# Antibody Fv variants against the Cyclic-phosphate processing Receiver domain-containing protein

Target sequence: MKVFLDDERATPEGWVRTYWPEEVIALLENGQVTELSLDHDLGDDAHGTGYTVLLWLEEQVATRGFVPPLLKVHSANSSARVKMEAAIASIARLAGRMG

Starting Fv, numbered sequentially along its heavy (H:) and light (L:) chains: VH: EVQLVQSGAEVKKPGSSVKVSCKASGGTFDNVFYSWVRQAPGQGLEWMGVIWPIFGVTDYAQKFQGRVTITADESTSTAYMELSSLRSEDTAVYYCARKDFEKKEYGKIYWGQGTLVTVSS VL: NFMLTQPHSVSESPGKTVTISCTRSSGSRFINSYQWYQQRPGSAPTTVIYRGDKRPSGVPDRFSGSIDSSSNSASLTISGLKTEDEADYYCQSPGYRPLRWVFGGGTKLTVL

Predicted structure:
Amino acid sequence: MKVFLDDERATPEGWVRTYWPEEVIALLENGQVTELSLDHDLGDDAHGTGYTVLLWLEEQVATRGFVPPLLKVHSANSSARVKMEAAIASIARLAGRMG
Amino acid sequence: EVQLVQSGAEVKKPGSSVKVSCKASGGTFDNVFYSWVRQAPGQGLEWMGVIWPIFGVTDYAQKFQGRVTITADESTSTAYMELSSLRSEDTAVYYCARKDFEKKEYGKIYWGQGTLVTVSS
Amino acid sequence: NFMLTQPHSVSESPGKTVTISCTRSSGSRFINSYQWYQQRPGSAPTTVIYRGDKRPSGVPDRFSGSIDSSSNSASLTISGLKTEDEADYYCQSPGYRPLRWVFGGGTKLTVL
């Protein structure tokens, strides 16, 4: 399945909407996610952002050899995009070491 | 307004099974989490398991793994919990609880009224 | 899984303020969400705080919640304490697997 994490933007056709990191993580652990597109700002930073999901993925790839989905960022927050793209690059490097 | 209405009280013999229903009204049925929680007399709340009906995703507490089955029927907007091989220590009030995803009150938990299951010889 | 620890009981006089703690035995780096439930004798639980500090409509504003990530803890604070607040209070959070729930042992609040 293709998973879209966003609190406002319309969900693209053929994608499954999620609102918070815990939903995305639950779907990732179920093993059915092929693509994941992340906003950063979800309306309450105390309960996590799109970056929270990437930090979780990075740890799972590094510690358990978790196979990450195709990762995209669709956030308009430019500083958050920089952090998130760096994390995606780190995940790709870690996954390549495990391969 | 979300409402959860559970099936009535049951008296069961050891070794039998019980299936408790939880009918939901208000909001979407299938894109929410339904958890089952029990409470033995004078005891605290004990989590048993969860279903996310839209994806068919379930998870169970290790204590109940192999004895509990949680299902959902979208056509009747009803979640079910079945507990098998009943023992006297399974005597408890069984609750369904729903985590709502409506944006206004996202993550709010709604509770059913509870179902007393008495297991006696 | 980790454990959530609450005091077994607390008591305080009407009009005063009480704080009930909920301490997690080990940290979660990724999900930091706490719920608080009130349960009066013979009744189902009801949600008084969700997502750490959110109050459902209909819950009085004298109920508040907070999270202290540095100490792996959450707190429920009830100000202007009323006799009707006498109940059992449970904290709950997602487990390491986010669909799993972990409950605290509950706190009996007595209003003297």

All structures and binding outcomes here are computed predictions, not measurements.

## H:W52Y

H:W52Y ranks lower than the start, which remains the working design. In CDR-H2, H:W52 lies against target E23 and L27, whereas the mutant cannot be placed reliably. Tyrosine's smaller ring may cover too little of this helix.

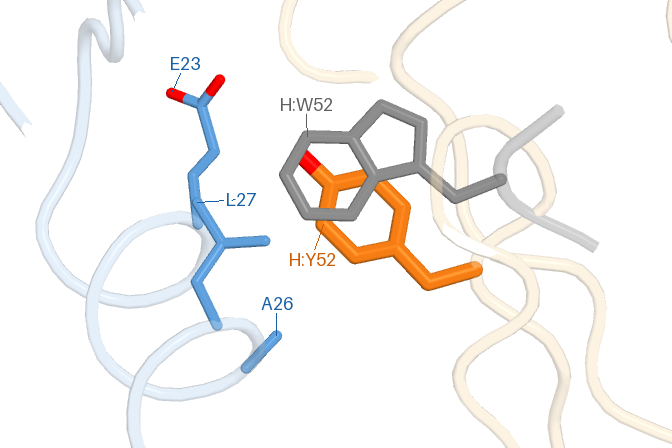
H:W52Y beside target E23, A26 and L27, with the old side chain gray, the new one orange and target residues blue. Each close-up shows one of several predicted models, with close polar atoms joined by dashes; the description keeps to bonds found in a majority of the models.

## L:D53L

L:D53L also ranks lower. The CDR-L2 aspartate only grazes target H47, yet with leucine the binding mode becomes uncertain. So light a contact explains little, though a polar group may suit the histidine better.

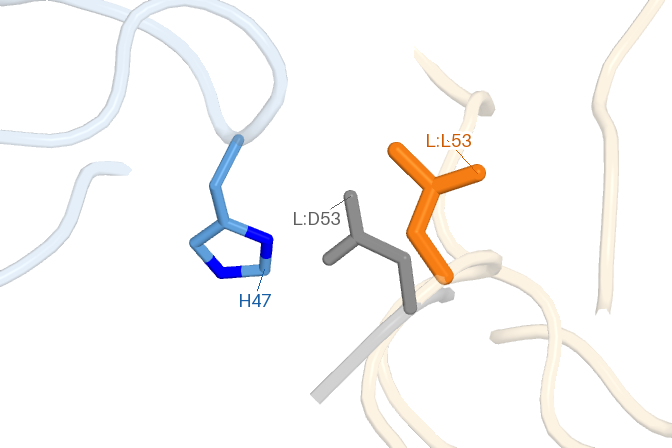
L:D53L beside target H47.

## H:V57T

With H:V57T, the Fv ranks lower. H:V57 in CDR-H2 rests on target N30, and the mutant has no dependable predicted orientation. Threonine replaces a methyl with a hydroxyl at similar size, suggesting that nonpolar surface matters here.

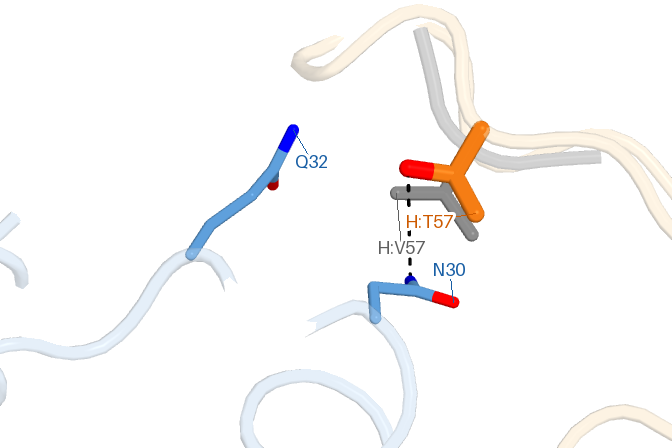
H:V57T with target N30 and Q32.

## H:Y106K

H:Y106K lowers the ranking. The CDR-H3 tyrosine contacts target W20 and E23 and hydrogen-bonds to the latter. Lysine could in principle pair with that glutamate, but no convincing complex emerges. A flexible cation may be a poor substitute for the ring.

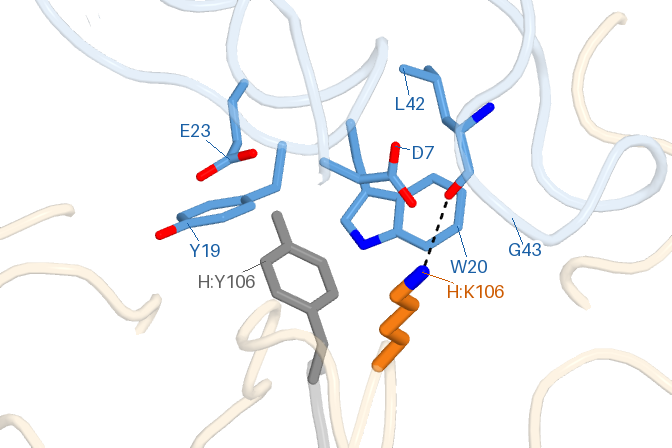
H:Y106K among target D7, Y19, W20, E23, L42 and G43.

## H:Y106R, L:I31V, L:N32P and L:P94L

Together, H:Y106R, L:I31V, L:N32P and L:P94L rank lower. Another cation replaces H:Y106, while L:I31 originally sits against target E22, L:P94 skims it and L:N32 has no stable contact. The mutant's placement is unresolved, and no single mutation can be blamed.

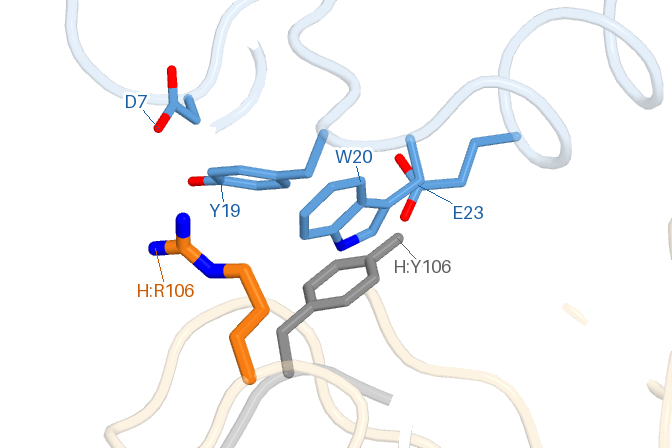
H:Y106R near target D7, Y19, W20 and E23.

## H:Y106K, L:I31V, L:S33F and L:L99S

The mutant carrying H:Y106K, L:I31V, L:S33F and L:L99S ranks lower. It shortens L:I31 and L:L99, which meet target E22 and A26 respectively, and enlarges L:S33, which has no regular partner. Its docking is uncertain. H:Y106K is unfavorable alone and may be enough to explain this.

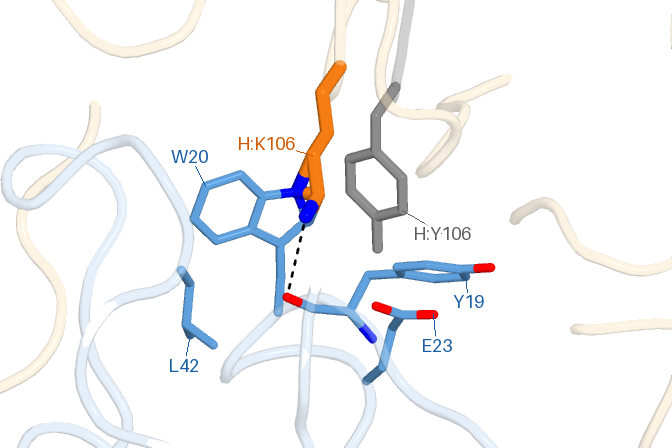
H:Y106K with target Y19, W20, E23 and L42.

## L:F30L, L:I31V, L:R51S and L:R97K

Combining L:F30L, L:I31V, L:R51S and L:R97K gives a lower rank, so the start is still the working design. All four original residues touch the target: L:F30 at L55, W56 and E59, L:I31 at E22, L:R97 at E29, and L:R51 at H47 and through a salt bridge to D44. Trimming them together may remove too much interface, but the mutant has no trustworthy structure to show this.

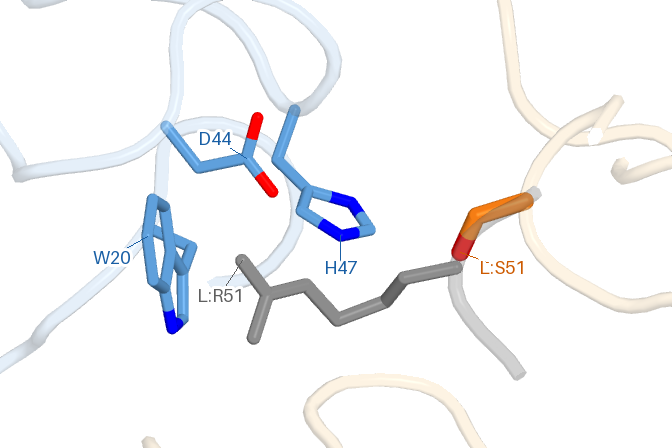
L:R51S beside target W20, D44 and H47.

## L:P98V

L:P98V ranks far higher and becomes the working design. In CDR-L3, valine keeps proline's packing against target E22, I25 and A26 and adds a backbone hydrogen bond to E29. Proline lacks an amide hydrogen, so supplying one plausibly explains the gain, which comes despite the loss of the salt bridge from L:R51 to target D44.

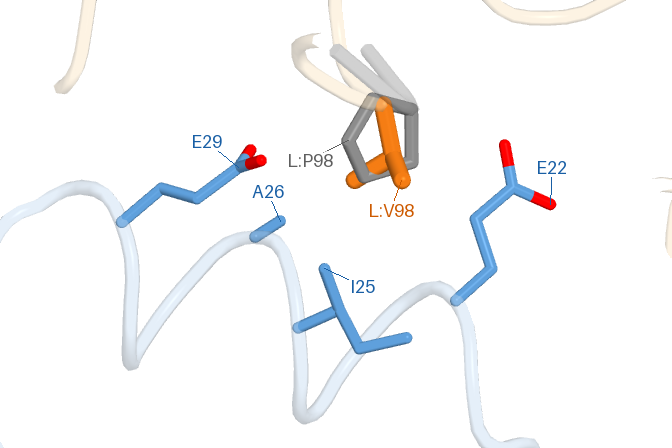
L:P98V with target E22, I25, A26 and E29.

## H:F55R

H:F55R ranks about level and is not kept. The CDR-H2 phenylalanine covers target M1, V16 and L27, while arginine retains L27 and hydrogen-bonds to the backbone of target R17. Elsewhere, H:N31 and L:S28 gain hydrogen bonds to target E23 and E59, respectively. The polar gains may offset the lost hydrophobic packing.

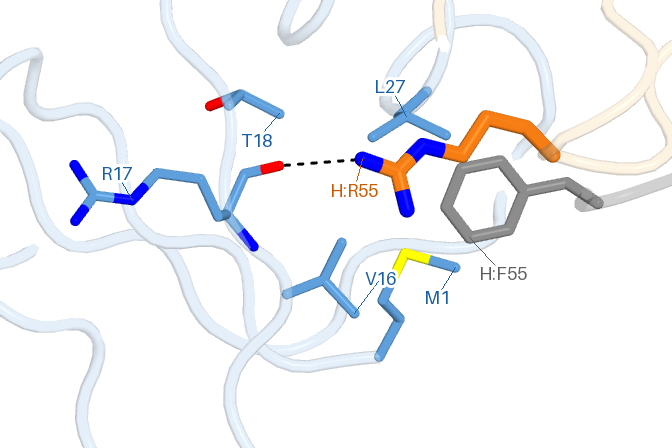
H:F55R among target M1, V16, R17, T18 and L27.

## H:K103P

The ranking hardly moves with H:K103P, and lysine stays. Its hydrogen bond from CDR-H3 to the backbone of target D7 gives way to a faint proline contact with target W20, suggesting that the bond contributes little.

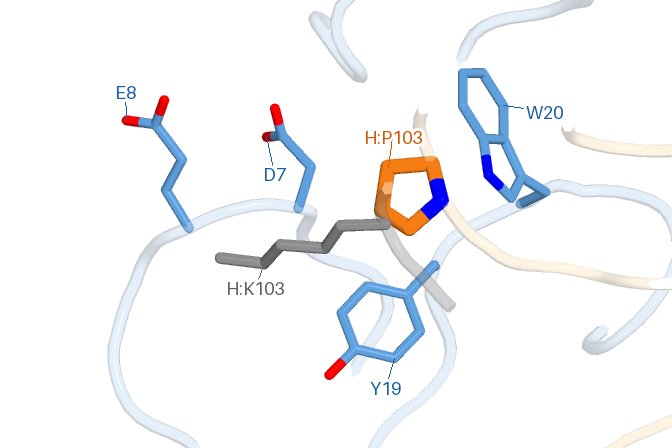
H:K103P near target D7, E8, Y19 and W20.

## H:V57I

H:V57I ranks higher and joins the working design. Both side chains lean on target N30. Isoleucine keeps valine's beta branch and adds a carbon, perhaps filling the same site more fully. A preference for nonpolar bulk would also fit the drop with threonine.

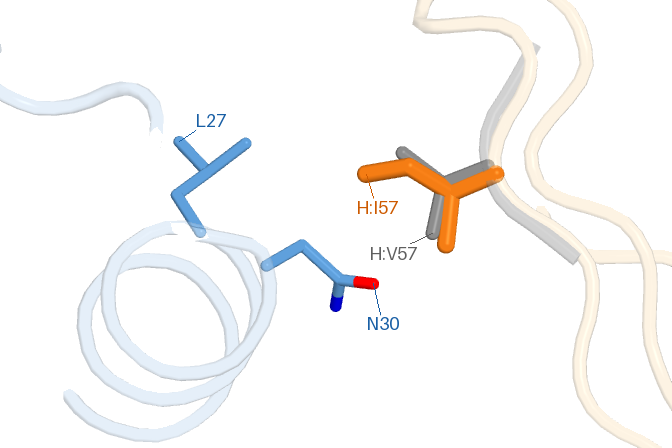
H:V57I beside target L27 and N30.

## H:Y106S

H:Y106S leaves the rank essentially unchanged and is not adopted. Here tyrosine lies against target Y19, W20 and E23, while serine merely brushes W20. The contacts do not explain this tolerance. The earlier drop with lysine may reflect its charge or the different background more than the missing ring.

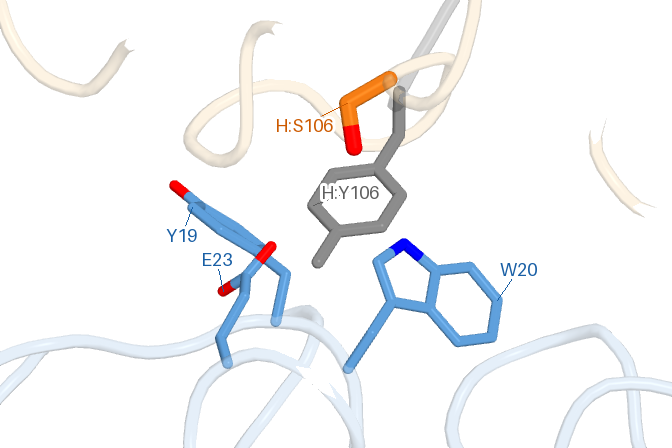
H:Y106S with target Y19, W20 and E23.

## H:F101T, L:R29Y, L:S33N and L:Y96S

As a set, H:F101T, L:R29Y, L:S33N and L:Y96S rank higher, and all four carry forward. In CDR-H3, H:T101 trades phenylalanine's packing on target E23 for light contact with Y19 and E23. L:Y29 loses arginine's slight touch on target L55, L:N33 now grazes E22, and L:S96 skims E29 as tyrosine does.

Nearby, H:K103 gains packing against target D7 and Y19, and H:Y106 gains a hydrogen bond to E22. CDR-H3 may settle more favorably, but the credit cannot be assigned to one mutation.

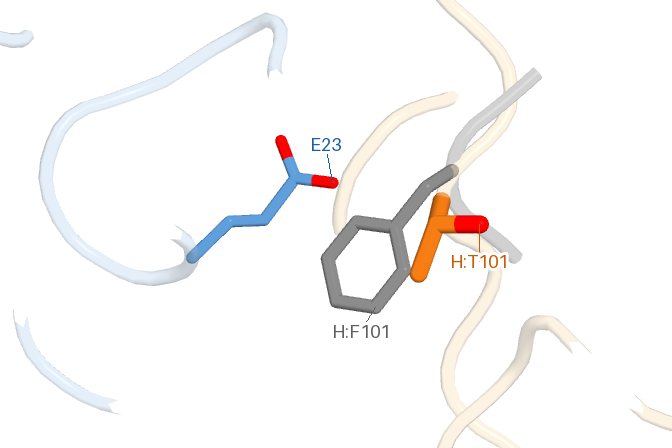
H:F101T beside target E23.

## H:W52L

H:W52L ranks far lower. Tryptophan spans target E23, A26 and L27 in the working design, and leucine leaves no well-defined complex. Taken with the tyrosine result, this suggests that the site needs the broad indole, with neither a smaller ring nor an aliphatic group sufficing.

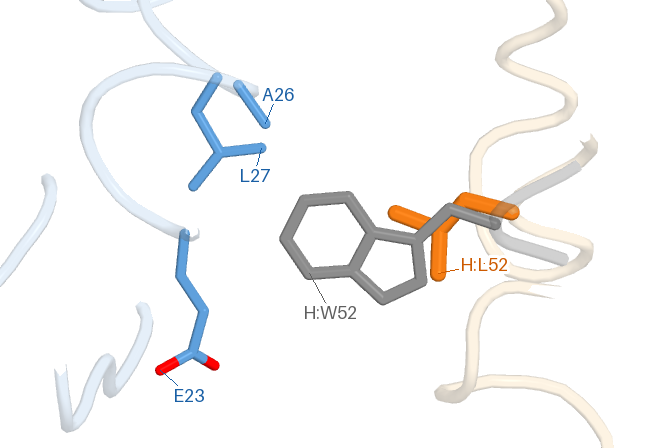
H:W52L laid onto the working design's pose, with target E23, A26 and L27.

## H:F33I, H:I54S, H:T58I and H:T101Y

H:F33I, H:I54S, H:T58I and H:T101Y together rank on a par with the working design, which stands. H:Y101 packs against target E22 and E23 and hydrogen-bonds to E22. H:I33 loses a marginal E22 contact, and the two CDR-H2 positions have no lasting contact before or after.

H:Y106 exchanges its E22 interactions for packing on target Y19 and a hydrogen bond to E23. L:R97 gains a bond to the target E29 backbone, and H:K103 loses packing on D7. These changes appear to cancel.

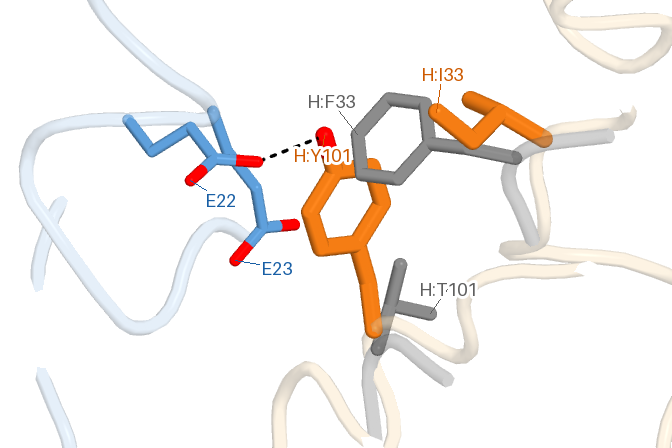
H:T101Y and H:F33I with target E22 and E23.

## L:L99K

L:L99K sends the ranking far lower. The CDR-L3 lysine keeps leucine's contact with target A26 and adds a salt bridge to E29, but the Fv shifts. H:F55 loses target M1, and H:K103 swaps its packing and backbone bond at D7 for a salt bridge. H:Y106 and L:Y29 pick up target H47 and L55, respectively. The new charge pairs apparently cannot make up for a poorer overall fit.

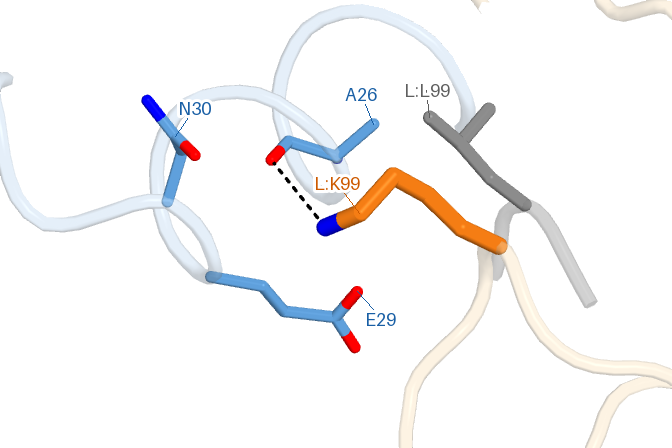
L:L99K near target A26, E29 and N30.

## L:R97Q

The L:R97Q mutant ranks lower. Both CDR-L3 side chains rest against target E29, so the contacts show no clear cause. Losing a positive charge beside an acidic residue is one possibility.

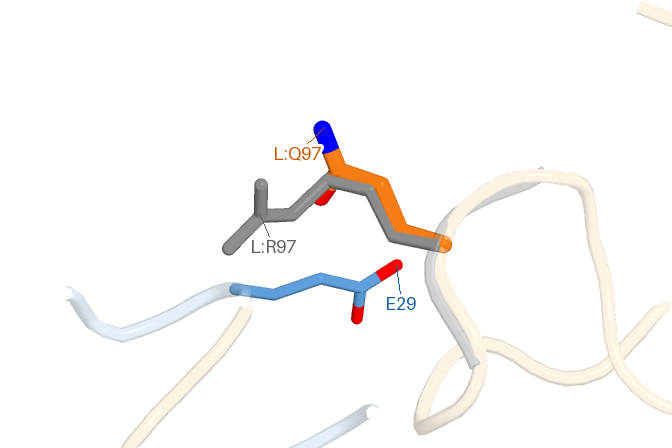
L:R97Q beside target E29.

## H:I57L, H:Y106N, L:F30M and L:D53I

A lower rank follows from H:I57L, H:Y106N, L:F30M and L:D53I. H:L57 still meets target N30. H:N106 keeps target W20 and reaches H47 but gives up E22 and E23. L:M30 contacts target E22 instead of L55, W56 and E59, and L:I53 loses aspartate's hydrogen bond to H47.

Elsewhere, H:T101 gains packing on target E23, while H:W52 loses A26 and H:K103 loses Y19. The result echoes L:D53L, though any of the four mutations could contribute.

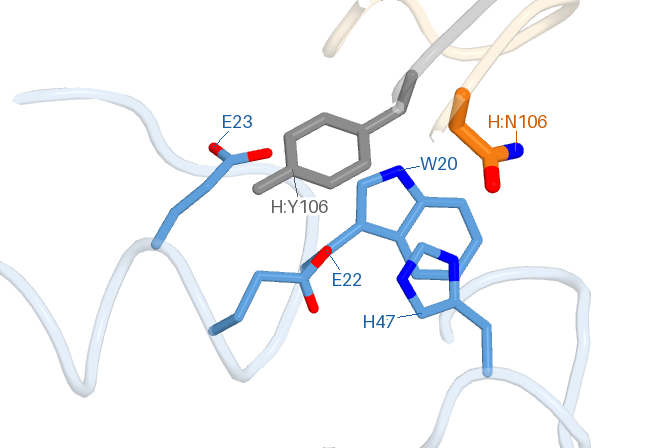
H:Y106N with target W20, E22, E23 and H47.

## The final design

The best design carries H:V57I, H:F101T, L:R29Y, L:S33N, L:Y96S and L:P98V. It ranks far higher than the start, and its interface is confidently predicted.

Final sequences: VH: EVQLVQSGAEVKKPGSSVKVSCKASGGTFDNVFYSWVRQAPGQGLEWMGVIWPIFGITDYAQKFQGRVTITADESTSTAYMELSSLRSEDTAVYYCARKDTEKKEYGKIYWGQGTLVTVSS VL: NFMLTQPHSVSESPGKTVTISCTRSSGSYFINNYQWYQQRPGSAPTTVIYRGDKRPSGVPDRFSGSIDSSSNSASLTISGLKTEDEADYYCQSPGSRVLRWVFGGGTKLTVL

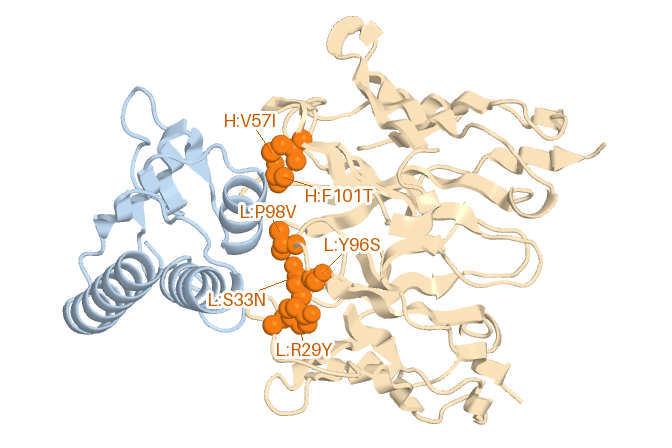
The final complex, with the target pale blue, the binder pale orange and side chains that differ from the start as orange spheres.

## What this target wants from a binder

The predictions favor nonpolar packing along the target helix from E22 to N30: tryptophan at H:52, isoleucine at H:57, leucine at L:99, and valine at L:98, whose backbone can also bond to target E29.

Around this core, they favor arginine at L:97 beside target E29 and aspartate at L:53 beside H47. The best model also retains salt bridges from H:K99 to target E22 and from L:K54 to D44, along with L:F30 against L55, W56 and E59 and L:R51 against W20 and H47. None of these four binder residues is tested alone.

H:F55, H:K103 and H:Y106 each tolerate a very different side chain in at least one background. The predictions disfavor shrinking H:W52, or placing threonine at H:57, leucine at L:53, glutamine at L:97, or lysine at H:106 or L:99. Although this surface is acidic, an added salt bridge can come with a shifted pose and a much lower rank.